Substitutions in an antibody Fv against an HPr family phosphocarrier protein

The target is an HPr family phosphocarrier protein from Paraburkholderia: MVVMEGWVEVDRRWGRPGYEPTTVACIASGFVSEIVCFANGRFVNGKDAMSVMSLRVRPGTEVRIVATGPDEAAAVQAVCEVLGPQRAAADVYRQTC

The starting Fv, numbered sequentially along its heavy (H:) and light (L:) chains, is: VH: QVQLQESGPGLVKPSETLSLTCTVSGFSVTSDNSHWVRQAPGKGLEWLGVIFVDGETEYNTPFTSRLTISVDTSKNQFSLKLSSVTAADTAVYYCARFDRDMNFHWGQGTLVTVSS VL: EIVLTQSPDFQSVTPKEKVTITCRASQSASFLVHWYQQKPDQSPKLLIKHAAVLLSGIPSRFSGSGSGTDFTLTINSLEAEDAATYYCQQLLETPYTFGQGTKLEIK

Nothing here is measured: every structure and every effect on binding is a computed prediction.

Q: Is L:L32I predicted to be a favourable change for binding the target?

A: Yes, strongly favourable. In CDR-L1, isoleucine rests against target Val36 and Phe43, just as leucine does. Its different branching may settle the loop, since neighbouring L:Phe31 now also reaches target Val3 and Ala67. Farther away, H:Asp54 gains a salt bridge to target Arg42. This mutant becomes the parent sequence.

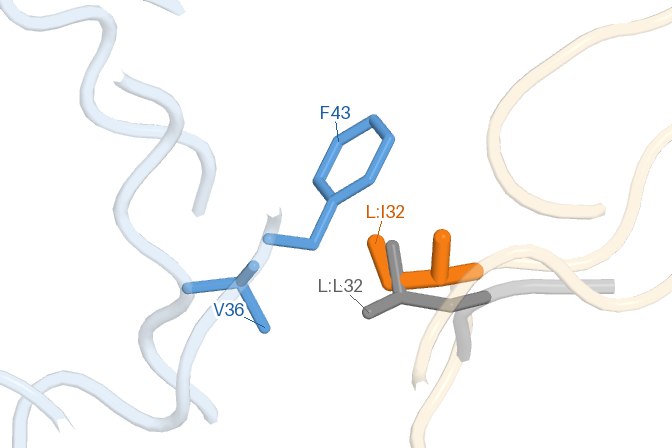
L:L32I is shown with the old side chain in gray, the new one in orange, and target Val36 and Phe43 in blue. Only one of the repeated predictions is pictured each time, with dashes for its possible hydrogen bonds; the text follows the consensus of the predictions, so the two can differ.

Q: Does the mutant with H:D54Y and L:L91I outperform the parent sequence in predicted binding?

A: No, it underperforms badly. In CDR-H2, H:Tyr54 trades a salt bridge with target Arg42 for a hydrogen bond and touches target Asn40, while H:Glu58 replaces H:Glu56 as a partner of that arginine. In CDR-L3, L:Ile91 still meets target Phe43. Either rearranged charges or altered packing could be responsible.

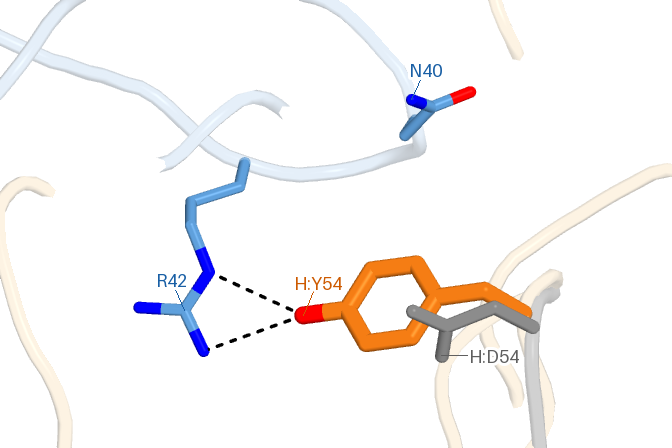
H:D54Y is shown with target Asn40 and Arg42.

Q: Would ordering H:N33D with L:L91T be expected to give me a better binder?

A: No, a far worse one. In CDR-H1, H:Asn33 hydrogen-bonds to the backbone of target Gly41, whereas aspartate only grazes that residue. L:Thr91 nearly loses leucine's contact with target Phe43. A new charge and a smaller, more polar side chain are both plausible costs.

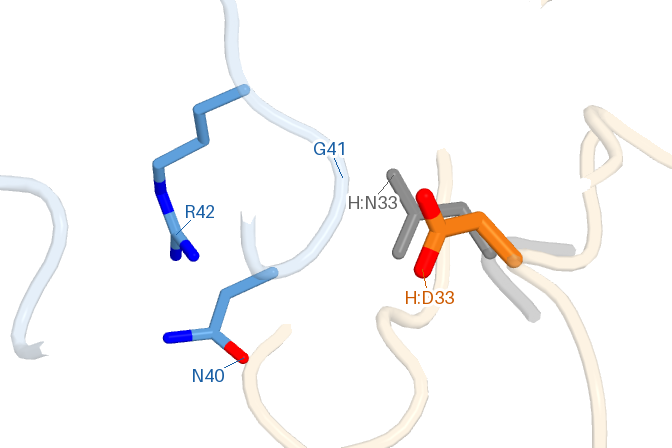
H:N33D is shown with target Asn40, Gly41 and Arg42.

Q: Would H:D101W with L:H50F be considered affinity-maturing?

A: No, it erodes predicted affinity. In CDR-H3, tryptophan removes the salt bridge from H:Asp101 to target Arg64, and H:Met102 slips off target Glu5. In CDR-L2, L:Phe50 keeps histidine's contacts with target Phe43 and Val66 and adds Val3, but the pair still falls short.

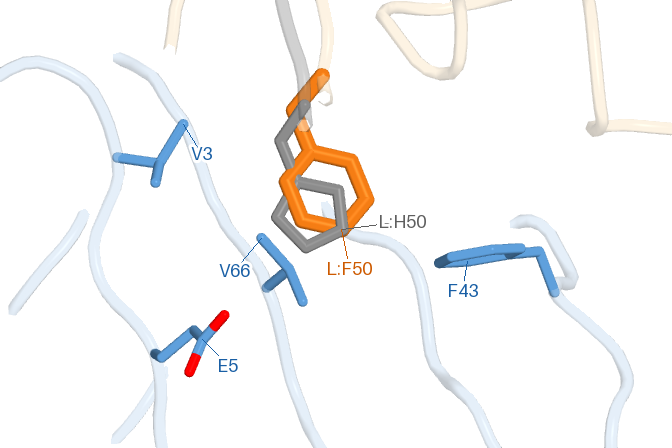
L:H50F is shown with target Val3, Glu5, Phe43 and Val66.

Q: Would H:D101E with L:F31L help or hurt the modelled interaction?

A: Hurt, severely. H:Glu101 keeps the charge but loses the salt bridge to target Arg64. L:Phe31 spreads across target Val3, Glu34, Val36, Val66, Ala67 and Thr68, while leucine reaches only Val66 and Thr68. Both substitutions look conservative, yet neither preserves the original contacts.

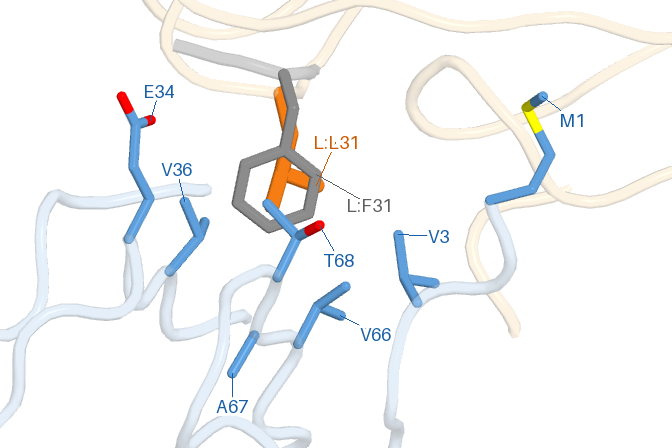
L:F31L is shown with target residues including Val36, Val66 and Thr68.

Q: Tell me plainly, does H:V53L with H:D54V help or harm predicted binding?

A: Neither, really. In CDR-H2, H:Leu53 touches target Asn40 as valine does. H:Val54 gives up the salt bridge to target Arg42, but H:Glu58 forms one, which may compensate. The parent sequence stays.

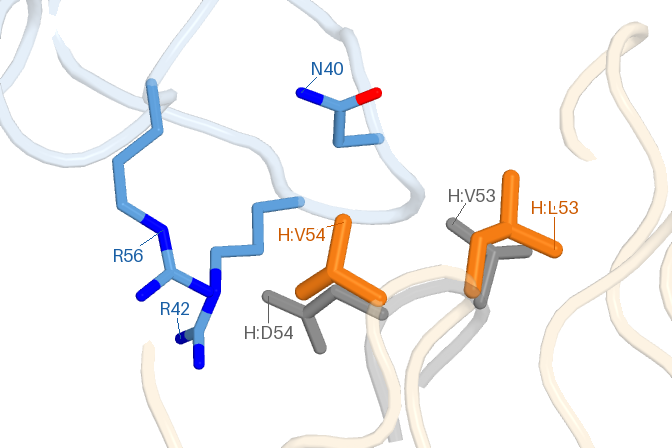
H:V53L and H:D54V are shown with target Asn40, Arg42 and Arg56.

Q: Could you say whether H:D101S with L:I32W is favourable for binding?

A: It is predicted to be very unfavourable. In the parent sequence, H:Asp101 pairs with target Arg64, and L:Ile32 lies against target Val36 and Phe43. The mutant cannot be placed reliably, so its contacts are unknown, though tryptophan may be too bulky here.

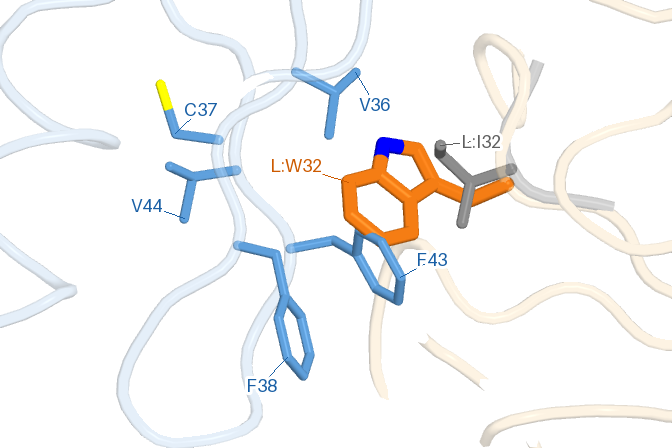
L:I32W, laid onto the parent's pose, is shown with target residues including Val36, Phe38 and Phe43.

Q: Does the mutant with H:F98W and L:L92Y outperform the parent sequence?

A: No, its predicted binding is far poorer. H:Phe98 in CDR-H3 sits against target Phe38 and Phe43, while L:Leu92 in CDR-L3 only brushes the latter. Larger side chains might crowd this patch, but there is no trustworthy model of the complex to confirm it.

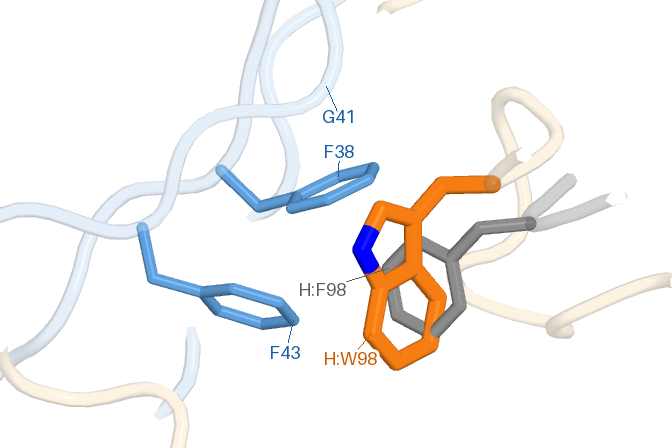
H:F98W is shown with target Phe38, Gly41 and Phe43.

Q: Would ordering H:F98V give me a better binder than I have now?

A: No, the prediction is a much worse binder. Valine keeps the contact with target Phe38 and loses Phe43. Short and branched close to the backbone, it probably fills too little of the space beside these rings.

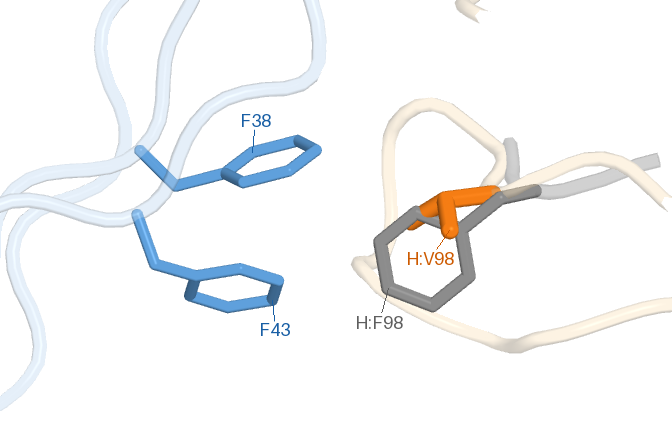
H:F98V is shown with target Phe38 and Phe43.

Q: Would H:N33L with H:V53H count as an affinity-maturing change?

A: No, computed affinity stays about flat. H:Leu33 still touches target Gly41 but loses the backbone hydrogen bond, and H:His53 keeps valine's contact with target Asn40. The salt bridge from H:Asp54 to target Arg42 also goes, so neither polar link appears essential. The parent sequence is unchanged.

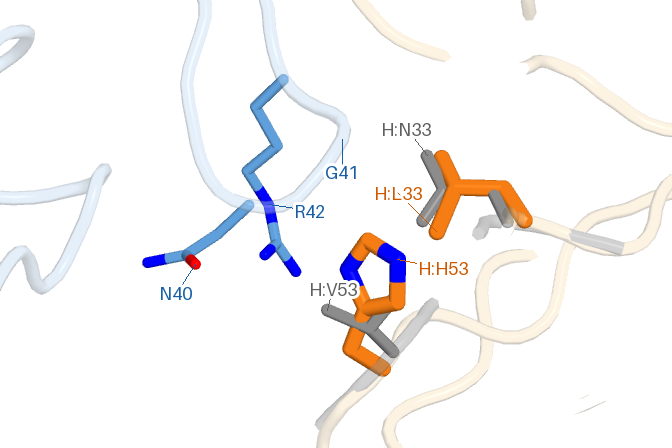
H:N33L and H:V53H are shown with target Asn40, Gly41 and Arg42.

Q: Would L:F31P help or hurt the predicted interaction?

A: Hurt, by a wide margin. Proline retains target Val36, Val66 and Thr68 but loses Val3, Glu34 and Ala67, and L:Ser67 loses its hydrogen bond to target Glu34. New contacts from L:Ile32 and L:Leu92 do not rescue it, suggesting that this strand surface needs the broad aromatic ring.

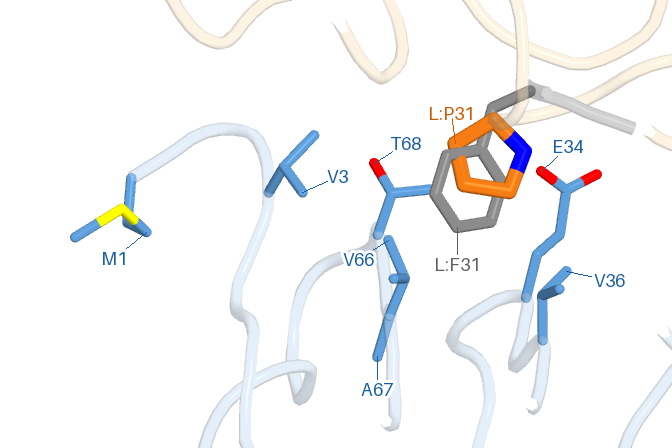
L:F31P is shown with target residues including Val3, Glu34, Val36 and Val66.

Q: Plainly, does H:T57I with H:F98L help or harm predicted binding?

A: It helps. In CDR-H2, neither H:Thr57 nor its replacement touches the target consistently. H:Leu98 keeps target Phe38 but loses Phe43, and elsewhere H:Asp54 and L:His50 let go of target Arg42 and Val66, respectively. The contacts do not explain the gain. Both substitutions enter the parent sequence.

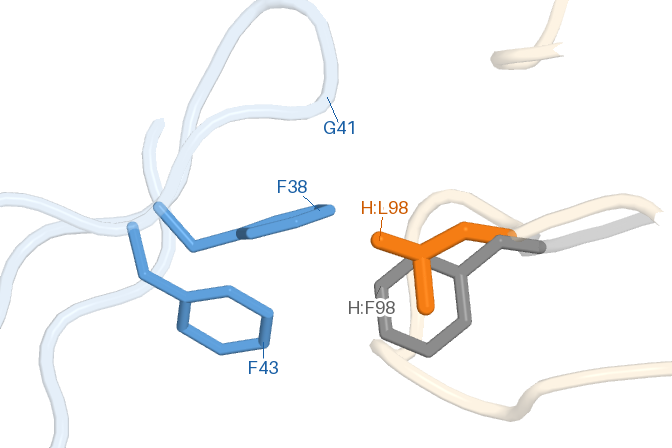
H:F98L is shown with target Phe38, Gly41 and Phe43.

Q: Is H:R100S with H:M102E expected to be favourable for binding?

A: No, highly unfavourable. In the parent's CDR-H3, H:Arg100 forms a salt bridge with target Glu62, and H:Met102 lies among target Phe38, Phe43, Arg64 and Val66. The mutant has no dependable placement. Burying a charge in that largely hydrophobic patch may be costly, though neither substitution is tested alone.

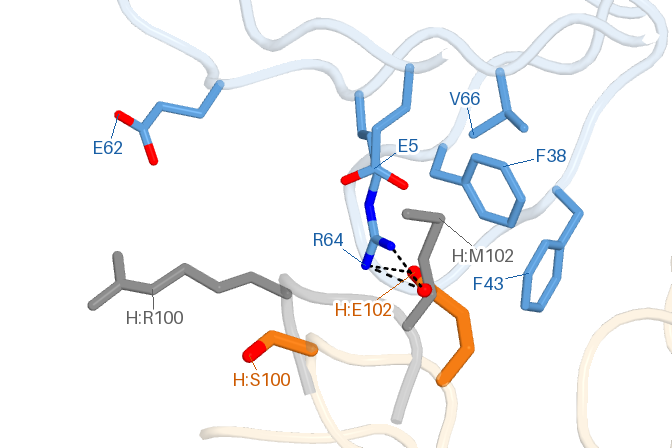
H:R100S and H:M102E are shown with target residues including Phe38, Phe43, Glu62 and Arg64.

Q: Does the mutant with H:N33S and H:R100Q outperform the parent sequence in modelled binding?

A: Yes, it outperforms. The smaller H:Ser33 preserves the hydrogen bond to the backbone of target Gly41, while H:Gln100 gives up the salt bridge to target Glu62. H:Val53 gains a backbone-to-backbone hydrogen bond with target Asn40, and H:Leu98 reaches target Phe43. The loops may seat more closely, but neither substitution can take sole credit. Both join the parent sequence.

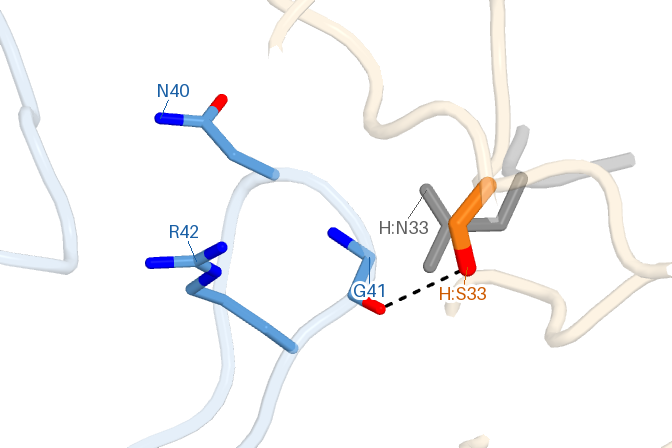
H:N33S is shown with target Asn40, Gly41 and Arg42.

Q: Would ordering H:E56D with H:D101H give me a better binder?

A: No, a roughly equivalent one is predicted. In CDR-H2, H:Glu56 bridges to target Arg42 and Arg56, while the shorter aspartate holds only Arg42. H:Asp101 has no stable contact in this parent, so histidine, which skims target Arg64, may have little to disrupt. Neither is kept.

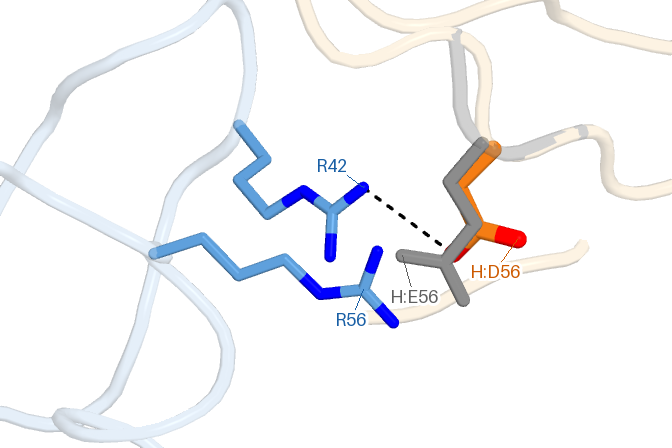
H:E56D is shown with target Arg42 and Arg56.

Q: Would L:F31L with L:A52V be considered affinity-maturing?

A: No, it erodes computed affinity. L:Leu31 again shrinks the ring's footprint to target Val66 and Thr68. In CDR-L2, L:Val52 adds target Val3 to alanine's contact with Met1, but L:His50 and L:Ala51 lose their respective contacts with those residues. The missing ring is the likelier cause.

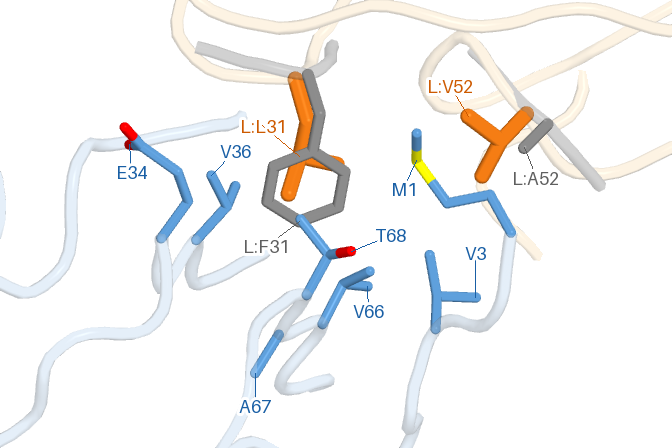
L:F31L and L:A52V are shown with target residues including Met1, Val3, Val66 and Thr68.

Q: Would H:V53T with H:D99M help or hurt the modelled interaction?

A: Neither, really. H:Thr53 stays against target Asn40 without the backbone hydrogen bond, and H:Met99 in CDR-H3, like aspartate, hardly reaches target Phe38. A new hydrogen bond from H:Gln100 to the backbone of target Glu62 may offset the loss. The parent sequence stands.

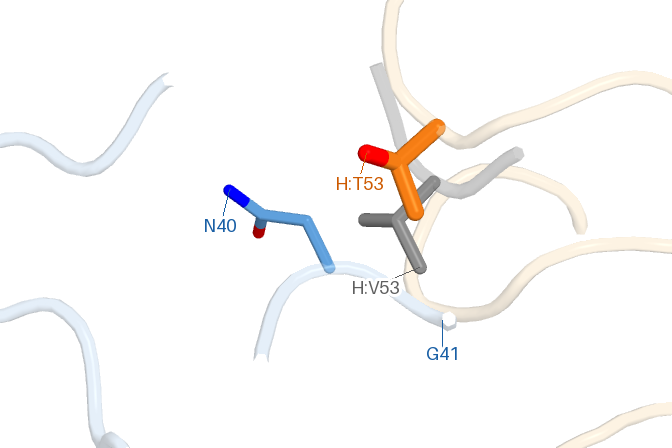
H:V53T is shown with target Asn40 and Gly41.

Q: Tell me plainly, does H:D54S with L:I32W help or harm predicted binding?

A: It harms it greatly. H:Asp54 pairs with target Arg56 in this parent, and serine keeps the contact without the salt bridge. L:Trp32 extends beyond target Val36 and Phe43 to Val44 and Asn45, and salt bridges form elsewhere. More contacts need not mean a better fit: the large ring may shift the light chain, where L:His50 and L:Ala51 lose target Val3 and Met1.

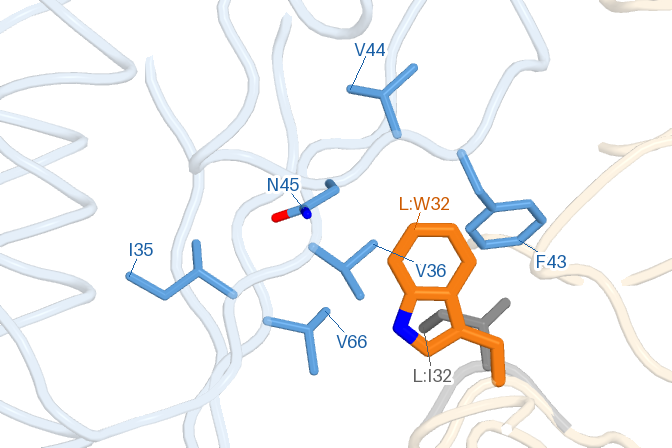
L:I32W is shown with target residues including Val36, Phe43, Val44 and Asn45.

The best design overall carries L:L32I, H:T57I, H:F98L, H:N33S and H:R100Q, and is predicted to bind far better than the starting Fv: VH: QVQLQESGPGLVKPSETLSLTCTVSGFSVTSDSSHWVRQAPGKGLEWLGVIFVDGEIEYNTPFTSRLTISVDTSKNQFSLKLSSVTAADTAVYYCARLDQDMNFHWGQGTLVTVSS VL: EIVLTQSPDFQSVTPKEKVTITCRASQSASFIVHWYQQKPDQSPKLLIKHAAVLLSGIPSRFSGSGSGTDFTLTINSLEAEDAATYYCQQLLETPYTFGQGTKLEIK

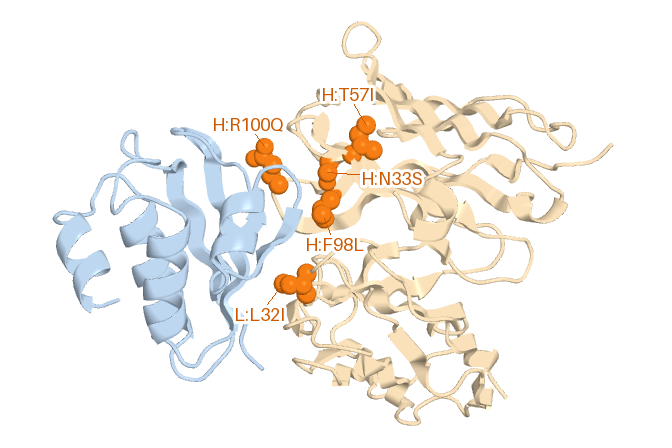
The final complex is shown with the target in pale blue, the binder in pale orange, and side chains that differ from the start as orange spheres.

The predictions favour well-fitted hydrophobic side chains over the target's strands, around Val36, Phe38, Phe43 and Val66. The clearest cases are the broad ring of L:Phe31 and the compact L:Ile32, both supported by single substitutions. H:Leu98, H:Met102 and L:Leu91 complete this patch, though the evidence for them comes from paired changes.

Along the target's loops, the predictions favour a small, neutral hydrogen-bonding residue, H:Ser33, beside target Gly41. The acidic H:Asp54 and H:Glu56 face the target's Arg42 and Arg56 region, although individual salt bridges appear negotiable, and H:Val53 tolerates several replacements.

They argue against replacing L:Phe31 with proline or leucine, and against shrinking H:Leu98 to valine. Less certainly, because these substitutions come in pairs, they also disfavour tryptophan in place of L:Ile32 or H:Leu98, isoleucine or threonine in place of L:Leu91, and a negative charge in place of H:Ser33 or H:Met102.